User: The target is YcgL domain-containing protein: MLVHIFRGPGRVFGFTADAAAANLPAKFSPWVPFKSVELNRDEPTPGVDPAACLDDIEKHGFHITDAHVRITDTVV

The starting antibody Fv, numbered sequentially along each chain, is: VH: QVQLVQSGAEVKKPGSSVKVSCKASGYNFSIRTINWVRQAPGQGLEYLGIILPEFGQTNYNEKFKGRVTITADKSTSTAYMELSSLRSEDTAVYYCARYFSSKSEGGYGLAVWGQGTMVTVSS VL: DVVMTQSPLSLPVTLGQPASISCRSSQSLLYSDGKNRLYWFQQRPGQSPRRLIYQGSNRVSGVPDRFSGSGSGTDFTLKISRVEAEDVGVYYCMQRSGTFYTFGQGTKLEIK

A model of the two together, with the target as the first chain:
């Protein structure tokens, strides 16, 4: 699944299949486009847990991370 | 068609560094991972590490931590593996490989491999 | 720290006869989704590895049906029902744990 990642306030990140981020929770607005990644449950992916992310997207339409799971700490 | 094309063979002195390139085509390089694996002559396969080019996020086999650096250049769709402080036991064929993660891609696993790059470390 | 152990390491086989390769993991490869993170590869001399079996028992598209995988948890088997000359090479099992892979030592299949 192609997953679009948006940065919220502080160190909050939102993950969604919706490129416009229309389904991300408004309480963390504004959502700023960050990056996109191909996520698959069985594909090893540094910096994110694909199964947890995809489970949340299937159940809730999105996945939210907090300051303790910071993708930017390990990317260029 | 997904392809991975690697740089040519290298001969190196002990204590130097080598940087092997892996140029990808036929898919969106930025959003898919690239893995690095090596094989010493007459020996088995040994995992080095992984990168997700979009983030530059890496993870390394602890055996090589501190000597291996994996990078990616999204503008050229090219991944790199650099091994420093070379020793004779680093003589091996170095492969890049892409993981497939769907049945529509013929199944899961390290599906597409580069042709390999022979690195010879000799005094 | 997952250890993968293959047996035998050398497997001479008569053409047309079956072959069987064992792979044992130091810890269970069966995940909560009911899938084993165990993969089989073939490597012909001078070539890159080729996928054969994924998730313990699923044949990769295009792999001949004489190849089959079985087992679960810690014990896995690759079978070739009728060895052909083109099957000569080294066979590896591999596990995946997160972003980390571990290969077995390899089994060299030869025609005797």
């Amino acid at each position: 699944m192609l997953v679009h990642i948006f940065r919220g306030p502080g160190r909050v990140f939102g993950f969604t299949a919706d490129a416009a981020a229309a389904n991300l929770p408004a309480k963390f607005s504004p959502w700023v486009p960050f990056k996109s990644v191909e996520l698959n449950r069985d594909e090893p992916t540094p910096g994110v847990d694909p199964a947890a992310c995809l489970d949340d997207i299937e159940k809730h339409g999105f996945h939210i991370t907090d300051a303790h799971v910071r993708i930017t700490d390990t990317v260029v | 068609q997904v392809q991975l094309v690697q740089s040519g063979a290298e001969v190196k002195k002990p204590g130097s560094s080598v940087k092997v390139s892996c140029k990808a085509s036929g898919y969106n390089f930025s959003i898919r991972t690239i893995n690095w694996v090596r094989q010493a002559p007459g020996q088995g396969l040994e995992y080095l590490g992984i990168i997700l080019p979009e983030f530059g996020q890496t993870n390394y086999n602890e055996k090589f931590k501190g000597r291996v650096t994996i990078t990616a250049d999204k503008s050229t769709s090219t991944a790199y593996m650099e091994l420093s402080s070379l020793r004779s036991e680093d003589t091996a064929v170095y492969y890049c490989a892409r993981y497939f993660s769907s049945k529509s891609e013929g199944g899961y696993g390290l599906a597409v491999w580069g042709q390999g790059t022979m690195v010879t470390v000799s005094s | 720290d997952v250890v993968m152990t293959q047996s035998p390491l050398s497997l001479p086989v008569t053409l047309g006869q079956p072959a069987s390769i064992s792979c044992r993991s130091s810890q269970s490869l069966l995940y909560s989704d009911g899938k084993n993170r165990l993969y089989w590869f073939q490597q012909r001399p001078g070539q890159s590895p080729r996928r054969l079996i994924y998730q313990g028992s699923n044949r990769v598209s295009g792999v001949p049906d004489r190849f089959s995988g079985s087992g679960s948890g810690t014990d896995f088997t690759l079978k070739i029902s009728r060895v052909e000359a083109e099957d000569v090479g080294v066979y590896y099992c591999m596990q995946r744990s997160g972003t980390f892979y571990t290969f077995g030592q390899g089994t060299k299949l030869e025609i005797k």

Advisor: All structures and binding effects here are predictions from scoring modelled interfaces, not measurements.

User: What does light-chain G98→E in CDR-L3 do?

Advisor: It scores about level with the start, so the edit is not kept. Glycine only grazes target P44, and glutamate only grazes P44 and T45. This position seems too peripheral for the added charge to matter much.

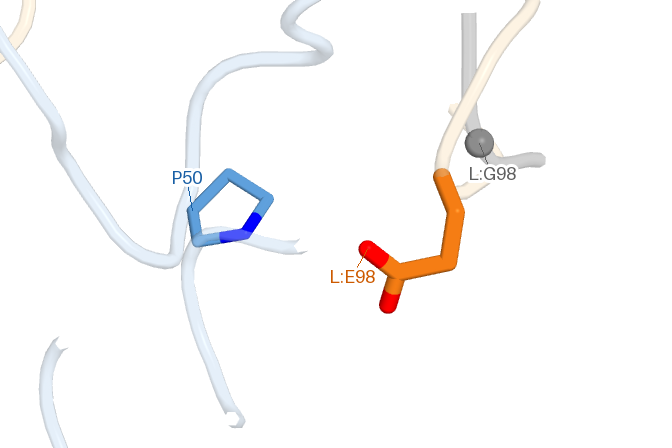
Light-chain G98→E with target P50, showing the old residue in gray, the new in orange and the target in blue. Dashes in these pictures mark polar contacts in a single prediction; only those that persist from model to model count as bonds in the text.

User: What about heavy-chain F55→L in CDR-H2?

Advisor: This is predicted to improve binding greatly, and it becomes the best design so far. Phenylalanine lies against target I5, F34, K35, V37 and V75. Leucine keeps only K35 and V37, while neighbouring heavy-chain E54 also comes to rest on target V37. A smaller hydrophobic side chain may sit more comfortably against this strand, even though it touches less of the target.

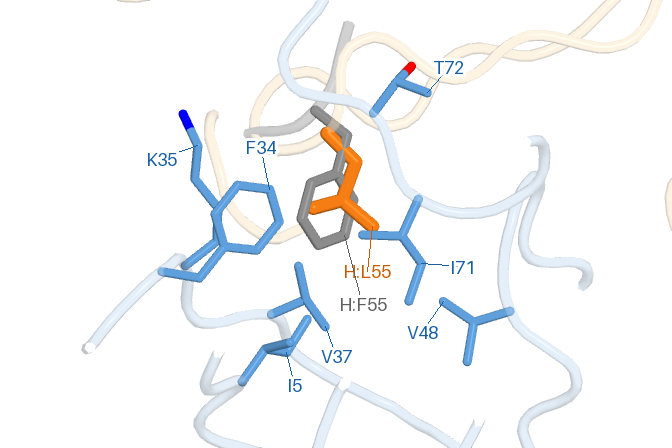
Heavy-chain F55→L with target residues including I5, F34, K35 and V37.

User: And next door, heavy-chain E54→W?

Advisor: It underperforms the best design so far in silico and is dropped. Glutamate rests against target K35 and V37. Tryptophan stays on K35 and hydrogen-bonds to it and to the S36 backbone, but leaves V37. Heavy-chain I31 and T33 also lose their hydrogen bonds to target E38 and E43, respectively, suggesting that the bulky ring unsettles CDR-H1.

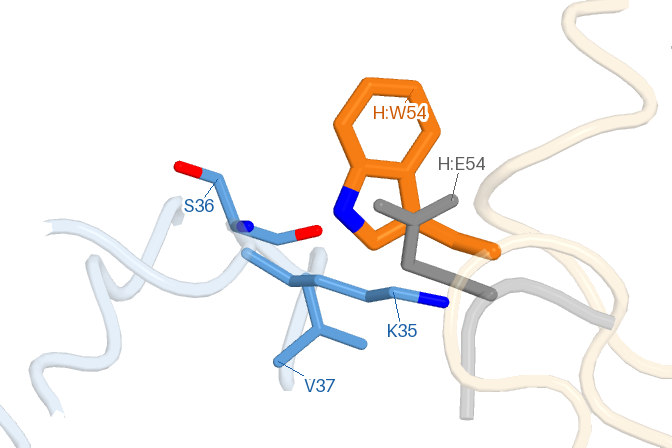
Heavy-chain E54→W with target K35, S36 and V37.

User: How does heavy-chain I50→D, also in CDR-H2, fare?

Advisor: It is far inferior by the score, so isoleucine stays. Isoleucine sits against target P44 and P46, whereas the aspartate variant has no reliably modelled binding position. A likely reason is that nonpolar proline rings offer nothing to offset the cost of burying a charge.

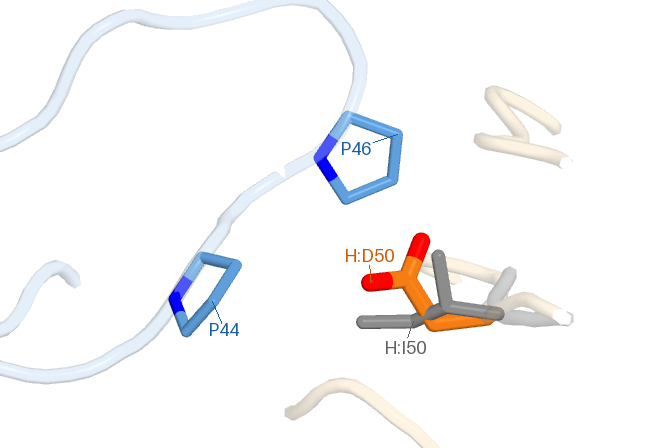
Heavy-chain I50→D with target P44 and P46.

User: What happens with light-chain R96→K in CDR-L3?

Advisor: Predicted affinity is essentially unchanged, and the edit is not adopted. Like arginine, lysine touches target D42 and P44 and hydrogen-bonds to the D42 backbone. It lacks arginine's salt bridge to D42, which suggests that this bridge brings little net benefit.

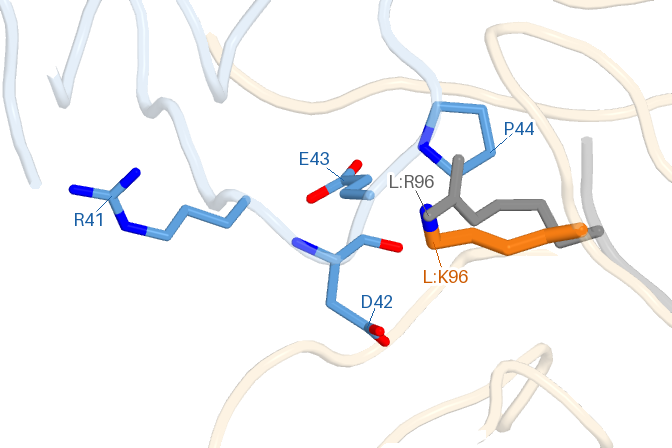
Light-chain R96→K with target R41, D42, E43 and P44.

User: And light-chain R96→S?

Advisor: Serine is expected to enhance affinity, and this variant becomes the best design so far. It keeps the hydrogen bond to the target D42 backbone and the contact with P44, while giving up the salt bridge and packing with D42. Taken with the lysine result, this suggests that a short polar residue supplies the useful bond without having to fit a long, charged side chain into the interface.

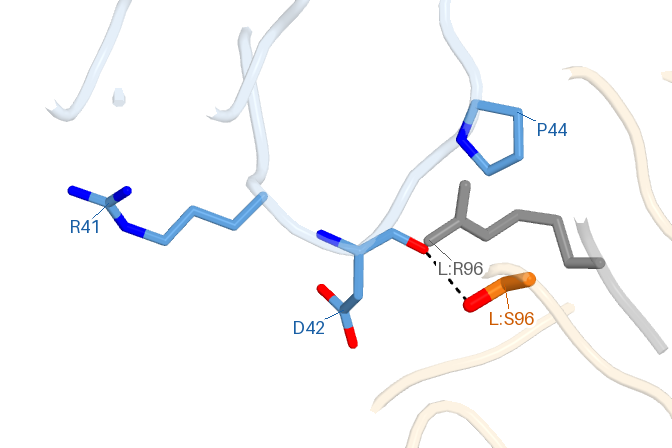
Light-chain R96→S with target R41, D42 and P44.

User: What does heavy-chain I31→W do in CDR-H1?

Advisor: It is predicted to impair binding and is set aside. Isoleucine lies against target V37 and E38, and its backbone hydrogen-bonds to that of E38. Tryptophan touches target L2 and V37 and bonds to the S36 backbone instead. The new contacts apparently do not make up for the lost backbone pairing with the strand.

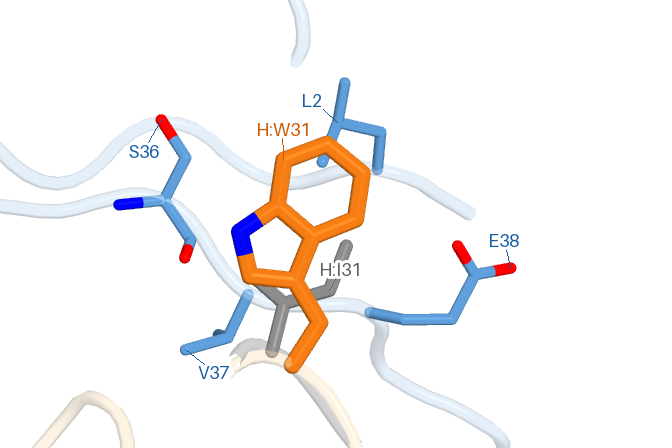
Heavy-chain I31→W with target L2, S36, V37 and E38.

User: How about heavy-chain S101→L in CDR-H3?

Advisor: This variant scores below the best design so far, so serine remains. Serine touches target N40 and hydrogen-bonds to it. Leucine contacts both E38 and N40, and bonds to N40 through backbone. Such polar surroundings probably suit a small hydroxyl better than a larger, greasy side chain.

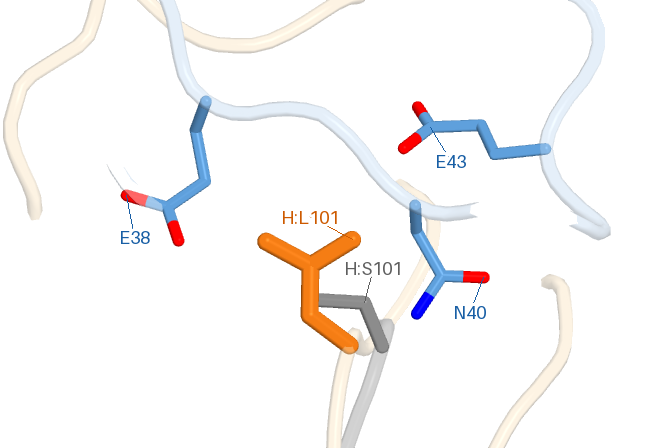
Heavy-chain S101→L with target E38, N40 and E43.

User: What about heavy-chain Y99→F + light-chain T99→N, in CDR-H3 and CDR-L3?

Advisor: Together they make no clear difference in silico, and neither is kept. Phenylalanine preserves tyrosine's packing against target D42 and E43 but loses its hydrogen bonds to D42. Light-chain residue 99 only brushes target P44 either way. Light-chain R37 gains a salt bridge to target D42, which might compensate, though this variant cannot separate the two edits.

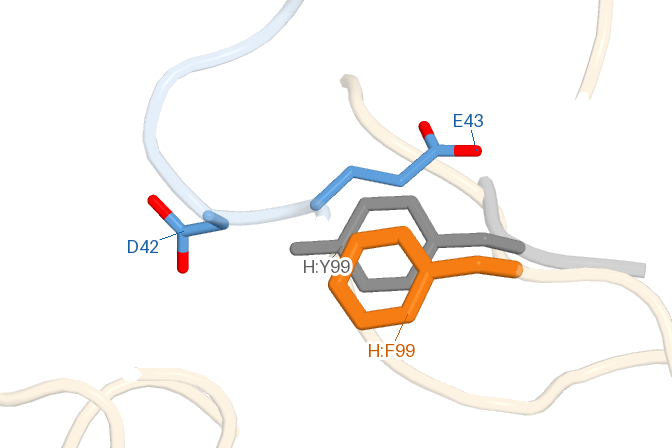
Heavy-chain Y99→F with target D42 and E43.

User: And heavy-chain F100→G + light-chain F100→L, in the same loops?

Advisor: The pair outperforms the best design so far in silico, and both edits are carried forward. Heavy-chain residue 100 has no stable target contact before or after, and light-chain residue 100 only skims target P44, so their own contacts do not explain the gain. Elsewhere, light-chain R37 gains a salt bridge to target D42, and heavy-chain Y99 trades a hydrogen bond to D42 for contact with target N40. The loops may settle differently, but neither edit can be credited alone.

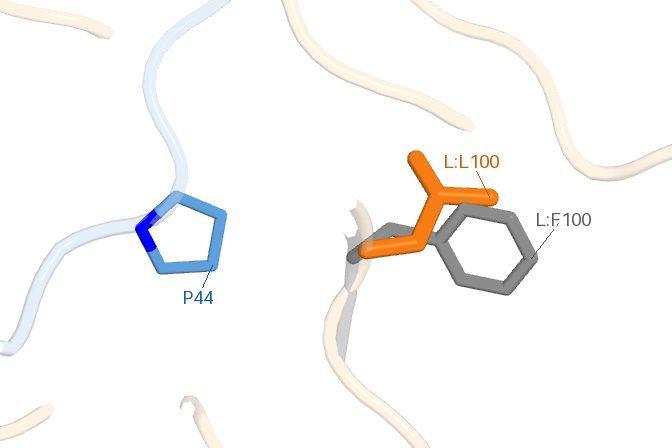
Light-chain F100→L with target P44.

User: What does light-chain T99→V do?

Advisor: It roughly ties with the new best design so far by the score, so threonine stays. Both side chains make only glancing contact with target P44, so replacing a hydroxyl with a methyl probably matters little here.

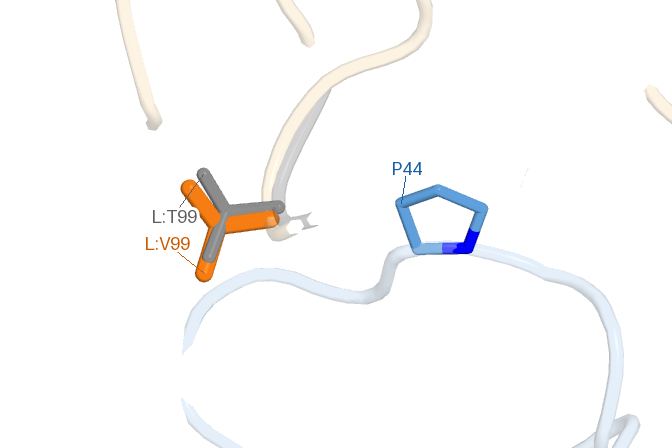
Light-chain T99→V with target P44.

User: How does heavy-chain Y99→L + light-chain R37→S, the latter in CDR-L1, turn out?

Advisor: The combination is expected to reduce affinity and is discarded. Tyrosine lies against target N40, D42 and E43, whereas leucine reaches only E43. Arginine packs against target D42 and forms a salt bridge with it, whereas serine hardly reaches it. A looser hold on D42 is a plausible cause, though each edit's share is unknown.

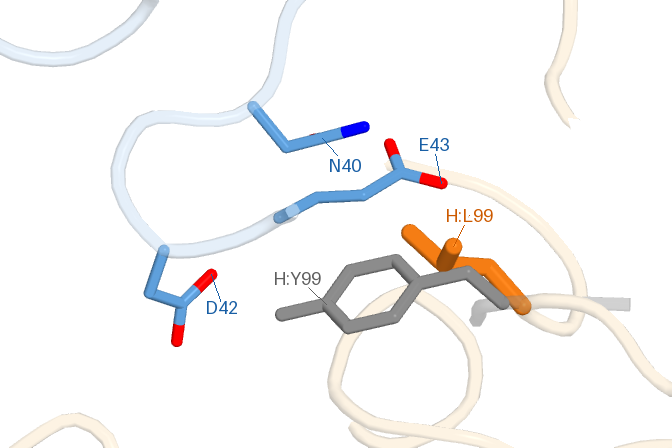
Heavy-chain Y99→L with target N40, D42 and E43.

User: What about heavy-chain E54→Y in CDR-H2?

Advisor: It scores far below the best design so far, and glutamate is retained. Tyrosine keeps the packing and backbone hydrogen bond with target K35 but loses V37, as tryptophan does. Glutamate may also suit the positive lysine better than either aromatic ring, although the contacts do not explain so large a drop.

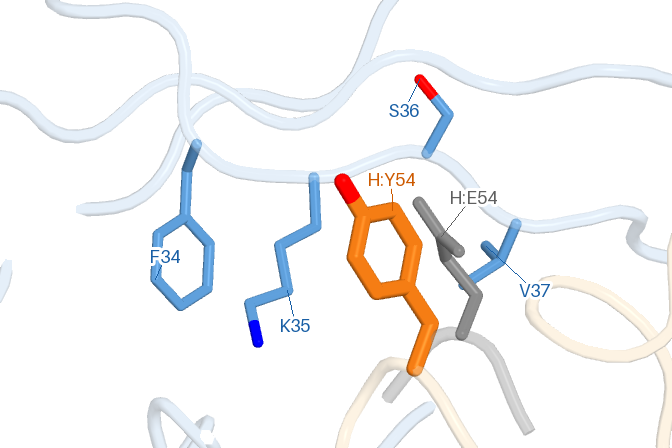
Heavy-chain E54→Y with target F34, K35, S36 and V37.

User: And light-chain Q55→N in CDR-L2?

Advisor: Predicted binding stays about the same, and glutamine is kept. Both amides hydrogen-bond to target D42, so either length appears to serve.

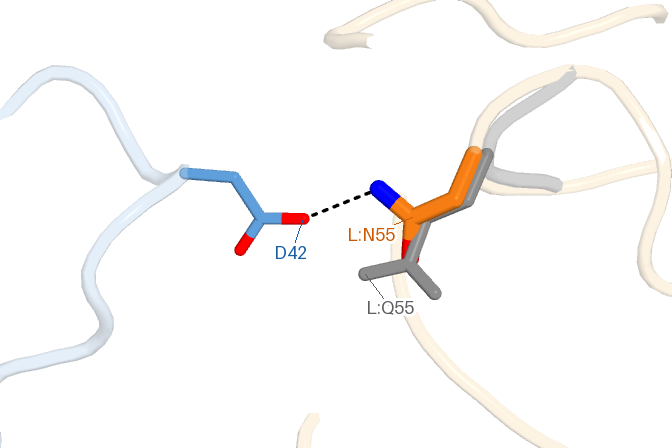
Light-chain Q55→N with target D42.

User: What does heavy-chain Y99→F do on its own?

Advisor: It is neither superior nor inferior by the score, so tyrosine stays. Phenylalanine loses contact with target N40 but still lies against D42 and E43. As in the paired variant with phenylalanine, the hydroxyl seems dispensable.

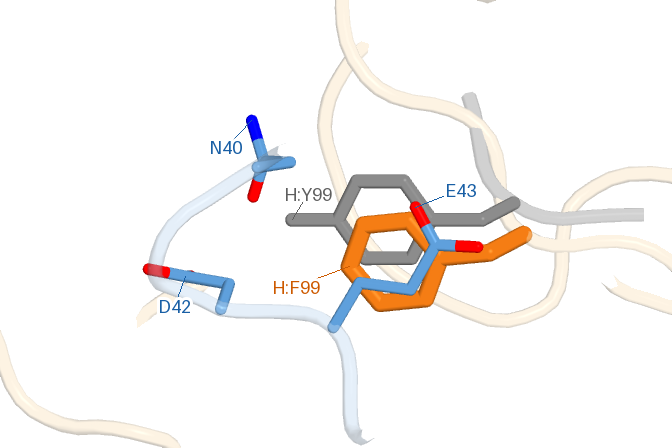
Heavy-chain Y99→F with target N40, D42 and E43.

User: Which design is best overall?

Advisor: It carries heavy-chain F55→L + heavy-chain F100→G + light-chain R96→S + light-chain F100→L. It scores far above the start, and its interface is modelled with confidence.

Its sequence is: VH: QVQLVQSGAEVKKPGSSVKVSCKASGYNFSIRTINWVRQAPGQGLEYLGIILPELGQTNYNEKFKGRVTITADKSTSTAYMELSSLRSEDTAVYYCARYGSSKSEGGYGLAVWGQGTMVTVSS VL: DVVMTQSPLSLPVTLGQPASISCRSSQSLLYSDGKNRLYWFQQRPGQSPRRLIYQGSNRVSGVPDRFSGSGSGTDFTLKISRVEAEDVGVYYCMQSSGTLYTFGQGTKLEIK

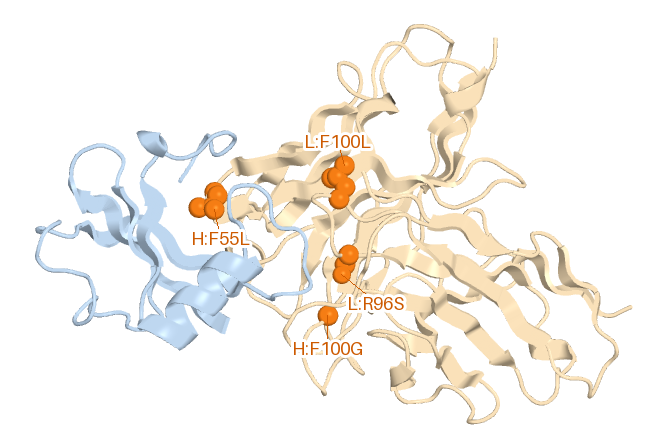
The final complex, with the target in pale blue, the binder in pale orange and side chains that differ from the start as orange spheres.

User: What does this target want from a binder?

Advisor: The predictions favor holding both the target's K35–E38 strand and its N40–G47 loop. Along the strand, they favor aliphatic side chains at heavy-chain I31, L52 and L55, glutamate at heavy-chain 54, and backbone pairing between heavy-chain I31 and target E38.

In the loop, target P44 and P46 are best met by nonpolar surfaces, such as light-chain Y101 and heavy-chain I50. Target D42 has a salt bridge from light-chain R37, hydrogen bonds from light-chain Y39, Q55 and the small S96, and an aromatic neighbour at heavy-chain 99. Small hydroxyl residues at heavy-chain S101 and T33 serve target N40 and E43. Smaller residues at position 100 of both chains are favored as a pair.

The predictions argue against large aromatics at heavy-chain 31, 54 and 55, aspartate at heavy-chain 50, leucine at heavy-chain 101, and removing the heavy-chain Y99 ring together with the light-chain R37 charge.